# Reading a nanobody's interface with a gene transfer agent protein

An asparagine on one of the target's helices meets the starting nanobody in two ways: it lies against neighbouring phenylalanines and forms a backbone hydrogen bond with one of them. The target is a bacterial gene transfer agent family protein. Every structure and every effect on binding here is computed by a predictive model, not measured.

Target sequence: MSEANPDRGEHELPLGRRTYLLRPSFAAITAIERKTERALPELIRMGNSGTMPLAIAGIVAAELVKAGAGDDDLTRRVSAAKMGEMIFERGIAPAVARLTLCLLDAATGGRDAQGEAKAVATQTDEDDATAE

Starting nanobody: QLQLVETGGGLVKPGGSLRLSCVVSGFFFLAIYLAWVRQAPGKELEWVSTIIVVDSKTYYEDSVRGRFTISTDNAKNTLYLQMSSLKPEDTAVYYCARNLGLNPSNIDALDPWGQGTQVTVSS

Here is the predicted structure of the unmutated complex.
């Protein structure tokens, strides 16, 4: 399991004795949108208002956790249903809050396709690198 | 919809203490990064402190570290800044604001802001 690093923009999801790394890569975000059939801004709005359904939270968590898993085979195979169950069991409100903050970070323009924070600024600071 | 209202400012002698409050409404309080920022008369805005509400992780500007404590009361949707060992250079209007970004000290990522509360430290 990869270590979480808050200073590099990665988010953690504690669920009981396990703490999972959340990684908002392009692949994770697009999988979330496909599986939930919701655009990223809608998912964030659900989180901001405290109205995210548990099944949606399970999908969001599973994809972000899989993207953050690194070499951890068990974590790479986690299901949305299992994540939803653990979130229900271990605390819905804090889990949804952490998922929402992770999605917001991705939505504010500070992430590369691998889900790593860009240097210096996360929203409006564009490096000399060419933007697509 | 998100609203931030600061209170608790006032006049205090050097070495004194003061606690600022910021009541937050219209938002899921756990899912927020909250910051204190200050502006002395005729000066630029200065970031003071940030808290990640859900995990209570805190960050401080160097000149206030050890003197100021940021905290929350999640049941009351309230952010606090406990200020101790106050100095005349702490005189400023203090604002609470939501931090939209990952960088805890990036003032450009703050939106929205409260209206501010005046803190004056003088003999």
């Amino acid at each position: 399991m990869s270590e979480a690093n808050p200073d590099r923009g990665e988010h953690e999801l504690p669920l009981g004795r396990r703490t999972y790394l959340l990684r908002p890569s392009f692949a994770a975000i697009t999988a979330i949108e496909r599986k939930t059939e919701r655009a990223l801004p809608e998912l964030i709005r659900m989180g901001n208002s405290g109205t995210m359904p548990l099944a949606i939270a399970g999908i969001v968590a599973a994809e972000l956790v899989k993207a953050g898993a690194g070499d951890d085979d068990l974590t790479r195979r986690v299901s949305a249903a299992k994540m939803g169950e653990m979130i229900f069991e271990r605390g819905i409100a804090p889990a949804v809050a952490r998922l929402t903050l992770c999605l917001l970070d991705a939505a504010t323009g500070g992430r590369d396709a691998q889900g790593e924070a860009k240097a210096v600024a996360t929203q409006t600071d564009e490096d000399d690198a060419t933007a697509e | 919809q998100l609203q931030l209202v600061e209170t608790g400012g006032g006049l205090v002698k050097p070495g004194g203490s003061l606690r600022l409050s910021c009541v937050v409404s219209g938002f899921f309080f756990l899912a927020i990064y909250l910051a204190w920022v200050r502006q002395a008369p005729g000066k630029e805005l200065e970031w003071v402190s940030t808290i990640i509400v859900v995990d209570s992780k805190t960050y401080y500007e160097d000149s206030v570290r050890g003197r100021f404590t940021i905290s929350t009361d999640n049941a009351k949707n309230t952010l606090y800044l406990q200020m101790s060992s106050l100095k005349p250079e702490d005189t400023a209007v203090y604002y609470c604001a939501r931090n939209l970004g990952l960088n805890p000290s990036n003032i450009d990522a703050l939106d929205p802001w409260g209206q501010g509360t005046q803190v004056t430290v003088s003999s």

Numbering runs sequentially along each chain, without an antibody scheme. All mutations are in the binder, and each variant is compared with the baseline, the best design so far.

## 1. What does I to Y at position 32 do?

Predicted affinity is much lower. Binder I32, in CDR1, only grazes target L101, yet with tyrosine the nanobody cannot be placed reliably. The isoleucine may help shape its own loop.

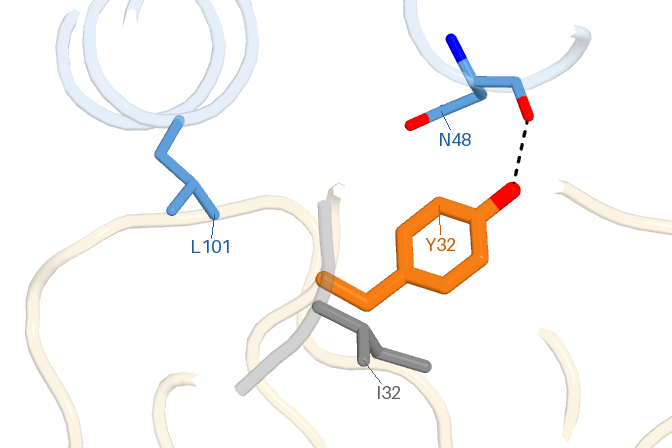
I to Y at position 32 near target N48 and L101, with the old side chain gray, the new one orange and target residues blue. In every panel, a dashed line is a polar contact in that particular model; the text counts only contacts that most of the models share.

## 2. What about A to K at position 31 with D to G at position 55?

The pair is predicted to weaken binding greatly. In the baseline, CDR1's A31 rests against target A97 and T100, and CDR2's D55 forms a salt bridge with target R98. The variant has no dependable pose, and either crowding or the missing charge could be responsible.

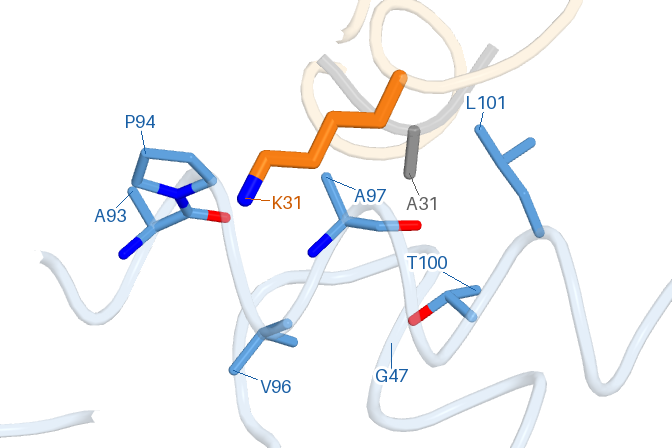
A to K at position 31, overlaid on the baseline pose, near target A97 and T100.

## 3. How does F to R at position 27 fare?

Predicted affinity drops sharply. Binder F27 in CDR1 lies against target N48, while the arginine variant's placement is uncertain. A flexible, charged chain probably substitutes poorly for the flat ring.

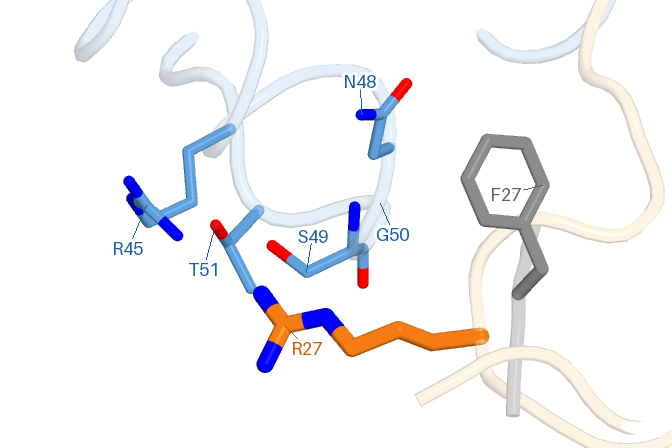
F to R at position 27, overlaid on the baseline pose, near target R45 and N48.

## 4. What follows from I to K at position 32?

This is predicted to weaken binding severely, and no trustworthy pose emerges. Isoleucine's faint contact with target L101 explains little. Since tyrosine also fares badly, CDR1 may need a compact hydrophobic residue here.

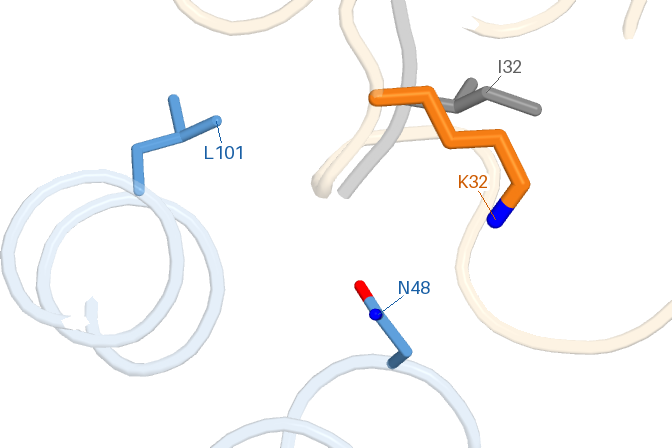
I to K at position 32, with target N48 and L101.

## 5. What happens with F to Y at position 28 and L to T at position 102?

Predicted affinity is far lower. CDR1's F28 normally nestles among target N48, G50, A93 and A97, hydrogen bonding backbone to backbone with N48. CDR3's L102 meets target G9 and D105. The variant's pose is unresolved, and neither mutation can be blamed alone.

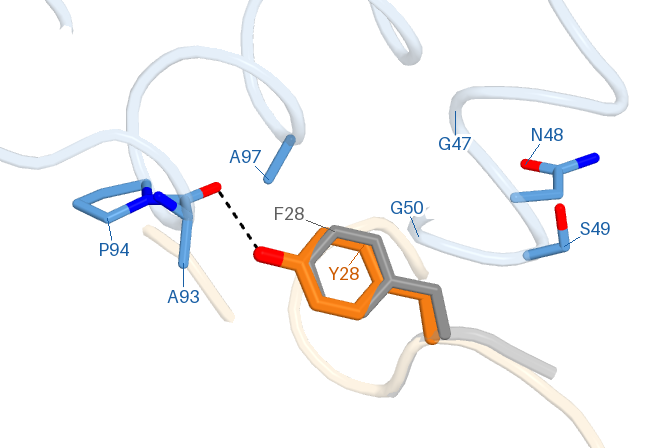
F to Y at position 28, among target N48, G50, A93 and A97.

## 6. What is the effect of F to L at position 28?

It is predicted to weaken binding substantially, leaving the docking uncertain. Leucine is still hydrophobic, but probably cannot cover target G50, A93 and A97 as the ring does. Such small residues leave room for a broad side chain.

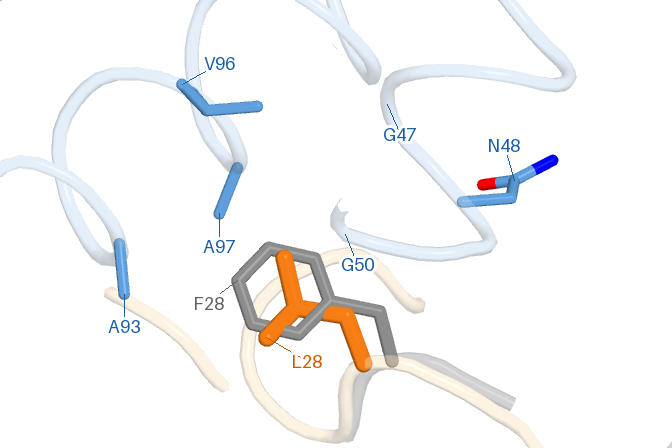
F to L at position 28, beside target N48, G50, A93 and A97.

## 7. And F to I at position 28?

Again, predicted affinity is much lower. No reliable arrangement replaces the ring's contacts around target N48 and A93, suggesting that shape matters as well as hydrophobicity.

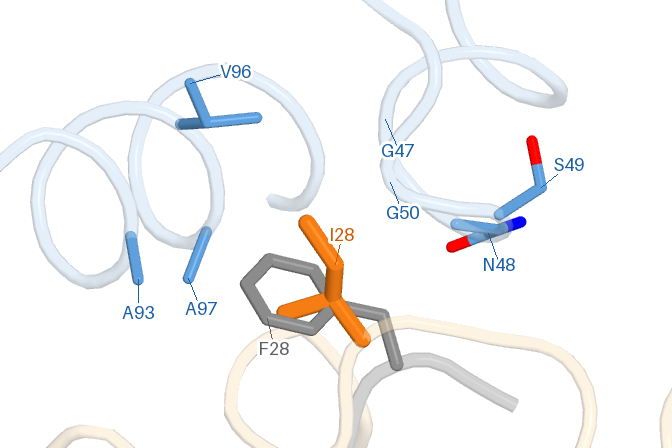
I replacing F at position 28, near target N48, G50, A93 and A97.

## 8. What comes of F to K at position 28 with D to E at position 55?

Together they are predicted to weaken binding greatly, and the pose is doubtful. Glutamate keeps the charge that pairs with target R98, whereas lysine brings charge to the ring's largely nonpolar seat. The other variants at position 28 make lysine the likelier cause, though it is not tested alone.

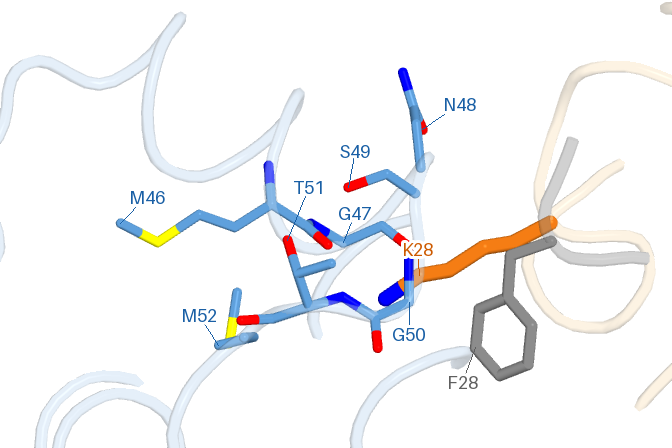
F to K at position 28, overlaid on the baseline pose, near target G47, N48 and G50.

## 9. Does A to S at position 31 matter?

Yes, predicted affinity is lower. Alanine's methyl group fits against target A97 and T100, while the serine variant has no settled placement. Burying a hydroxyl there may be costly.

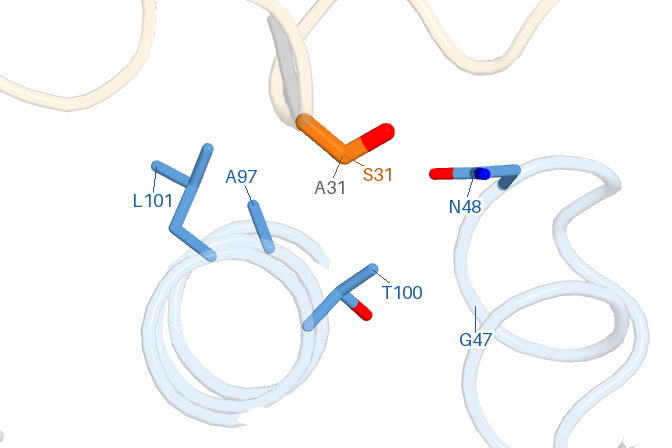
A to S at position 31, with target A97, T100 and L101.

## 10. How does F to L at position 27 compare?

It is predicted to weaken binding, so the starting design remains the baseline. Leucine still meets target N48, but the pose moves and binder R98 gains a hydrogen bond to that asparagine. This apparently does not make up for the missing ring.

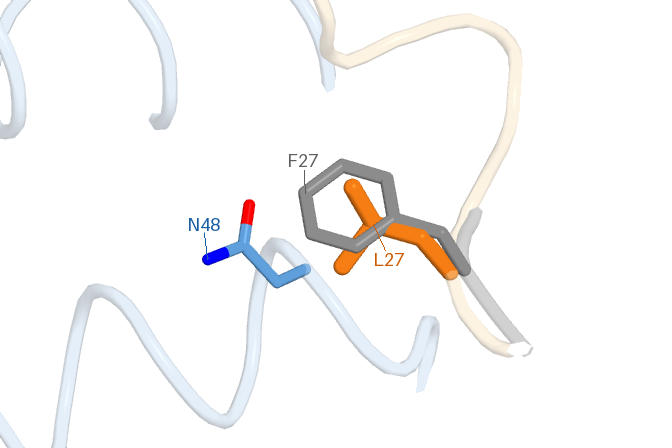
F to L at position 27, beside target N48.

## 11. What does L to P at position 102 do?

Predicted affinity is higher, and this variant becomes the baseline. Proline keeps leucine's contact with target D105 but gives up G9, while binder Y59 and P104 now meet target P6. Proline restricts the backbone and may hold CDR3 in a suitable shape.

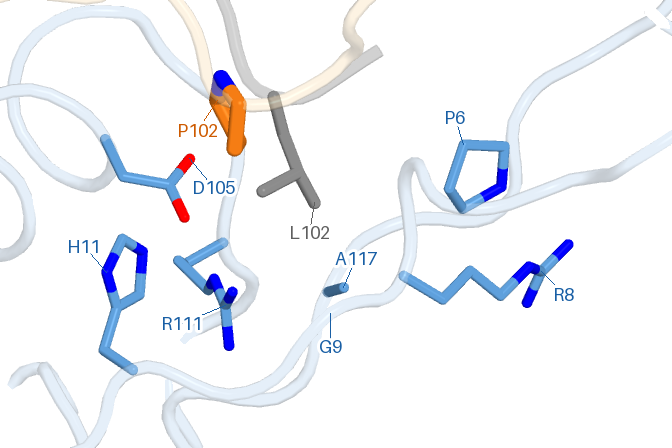
L to P at position 102, near target P6, G9 and D105.

## 12. What about Y to R at position 33?

This CDR1 mutation is predicted to strengthen binding and is carried forward. Like tyrosine, arginine lies against target L101, but it adds a salt bridge to target D105. A hydrocarbon stem with a positive tip seems to suit these adjacent nonpolar and acidic residues.

The pose also adjusts. Binder F28 reaches target V96, binder R98 hydrogen bonds to target N48, and the contacts of binder Y59 and P104 with target P6 disappear.

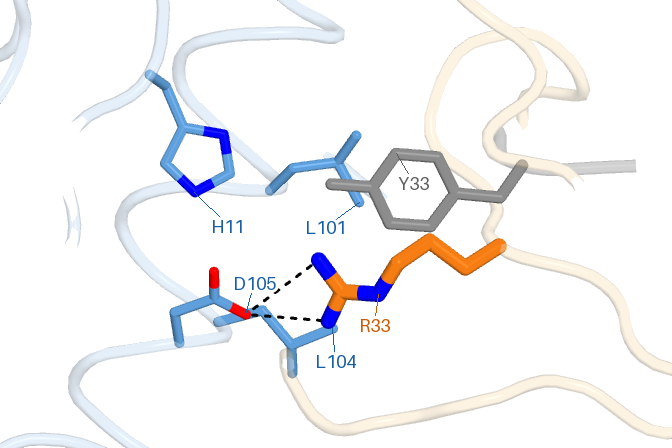
Y to R at position 33, with target H11, L101, L104 and D105.

## 13. How do I to T at position 52 and G to T at position 101 fare?

Predicted affinity rises, and both join the baseline. Before and after, CDR2 position 52 only brushes target L101, and CDR3 position 101 only skims target D105 and T108. The nanobody resettles, losing the hydrogen bond from its R98 to target N48. These contacts do not explain the gain, and neither mutation can be credited separately.

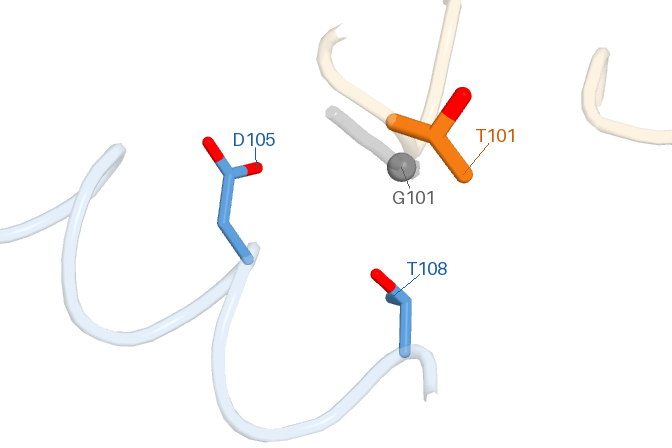
G to T at position 101, near target D105 and T108.

## 14. Does N to Q at position 103 matter?

Predicted affinity is about the same, so the baseline stays. CDR3's N103 touches target Q123, whereas glutamine, in a shifted pose, just grazes target V120. The Q123 contact seems dispensable.

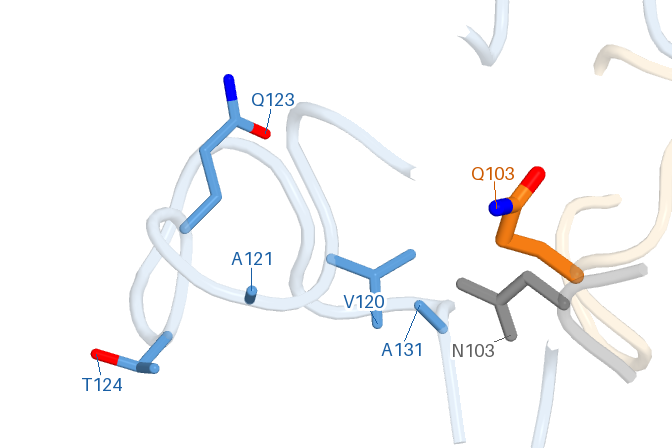
N to Q at position 103, near target V120 and Q123.

## 15. What happens with R to S at position 98?

This CDR3 mutation is predicted to weaken binding greatly and is not kept. Binder R98 has only glancing contact with target N48 and L104, and serine has no lasting contact. As the pose changes, binder F28 gains packing against target N48, but binder L100 loses its backbone hydrogen bond to target T108. The arginine may support the loop's conformation.

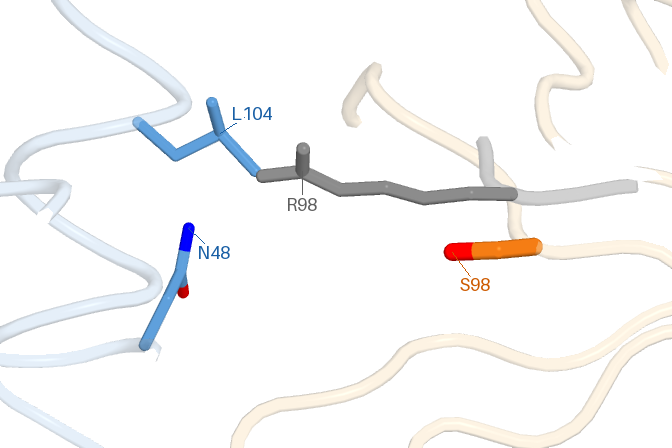
R to S at binder position 98, with target N48 and L104.

## 16. What follows from N to R at position 103?

Predicted affinity is essentially unchanged, and asparagine stays. Arginine trades the target Q123 contact for salt bridges with target D7 and E126. Binder W47 and Y59 meet target A129 and A131 respectively, and binder T58 forms a backbone hydrogen bond with target E132. These additions may count for little because they lie near the target's possibly mobile ends.

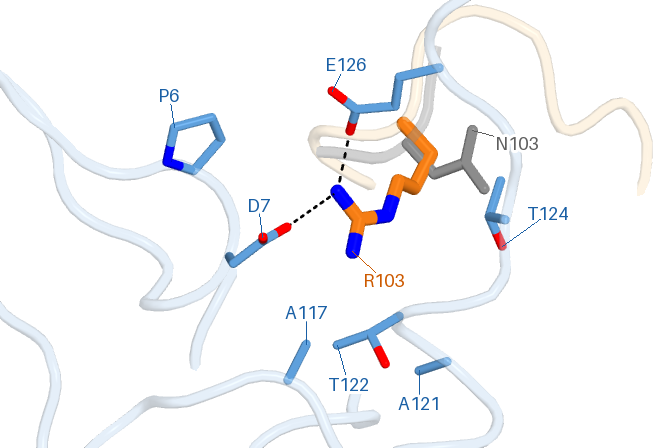
N to R at position 103, near target P6, D7 and E126.

## 17. How does T to K at position 101 compare?

It is predicted to leave binding much as it is, so threonine remains. The pose shifts and lysine rests against target T108, which threonine only skims. No salt bridge to nearby target D105 appears, which may be why the charge brings no benefit.

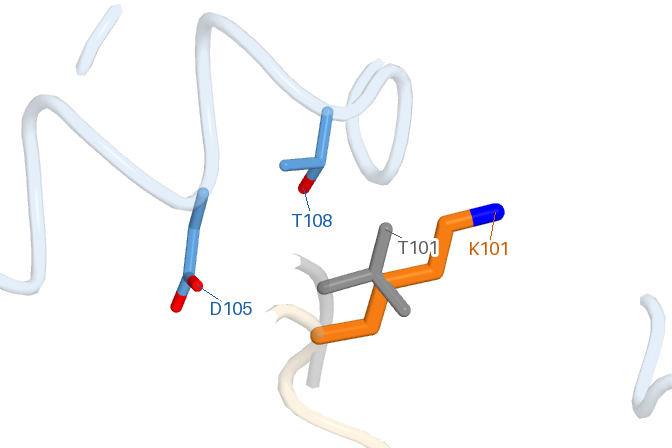
T to K at position 101, beside target D105 and T108.

## 18. What comes of F to Y at position 27 with L to F at position 30?

Predicted affinity is far lower, and neither CDR1 mutation is kept. Tyrosine retains the contact with target N48 and adds a hydrogen bond to it. Position 30 leaves target A93 and P94 for A97, the pose moves, and binder Y59 meets target A131. The added bulk may displace CDR1, but the two effects cannot be separated.

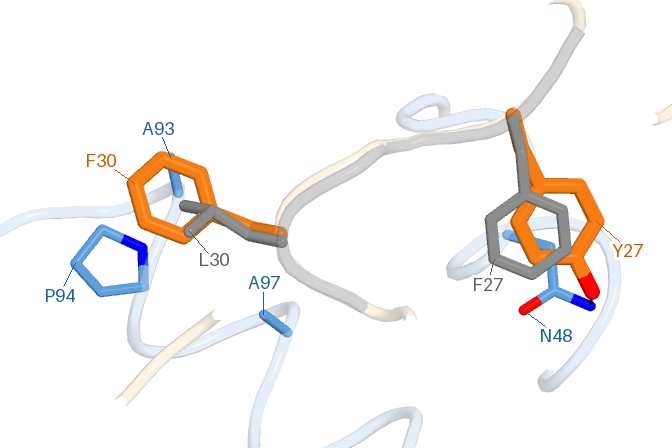
F to Y at position 27 and L to F at position 30, with target N48, A93, P94 and A97.

## Which design ranks highest?

Variant 13 does, with predicted affinity far higher than the start's and a confidently modelled interface. It combines Y to R at position 33, I to T at position 52, G to T at position 101 and L to P at position 102.

Its sequence: QLQLVETGGGLVKPGGSLRLSCVVSGFFFLAIRLAWVRQAPGKELEWVSTITVVDSKTYYEDSVRGRFTISTDNAKNTLYLQMSSLKPEDTAVYYCARNLTPNPSNIDALDPWGQGTQVTVSS

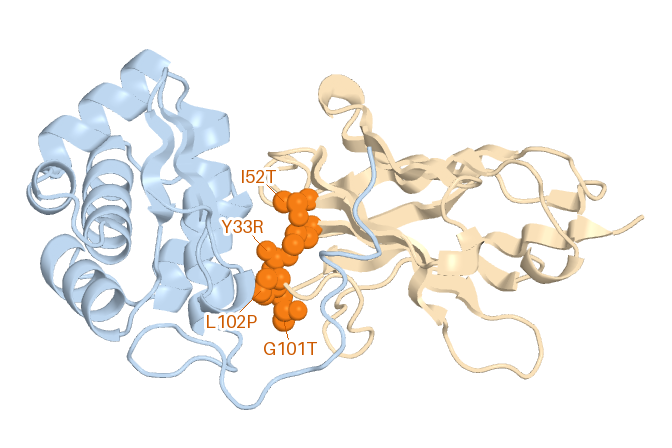
The whole final complex, with the target pale blue, the binder pale orange and side chains that differ from the start as orange spheres.

## What does this target want from a binder?

The predictions favor a largely hydrophobic CDR1 against the target's helices. Binder F27 covers target N48, while binder F28 bonds to that residue's backbone and spreads its ring over target G50, A93, V96 and A97. Binder L30, a small A31 and CDR2's V54 extend the patch across target A93, P94, A97, R98 and T100.

Around target L101 and D105, they favor arginine at binder position 33, for packing and charge pairing, and proline at 102. The threonines at 52 and 101 are supported as a pair. Binder I32 and R98 are worth keeping despite their scant contacts, whereas position 103 tolerates glutamine or arginine, and 101 tolerates lysine.

They disfavor aliphatic or charged replacements for the rings at 27 and 28, and polar side chains at 31. Extra contacts with the target's chain ends do not by themselves raise predicted affinity.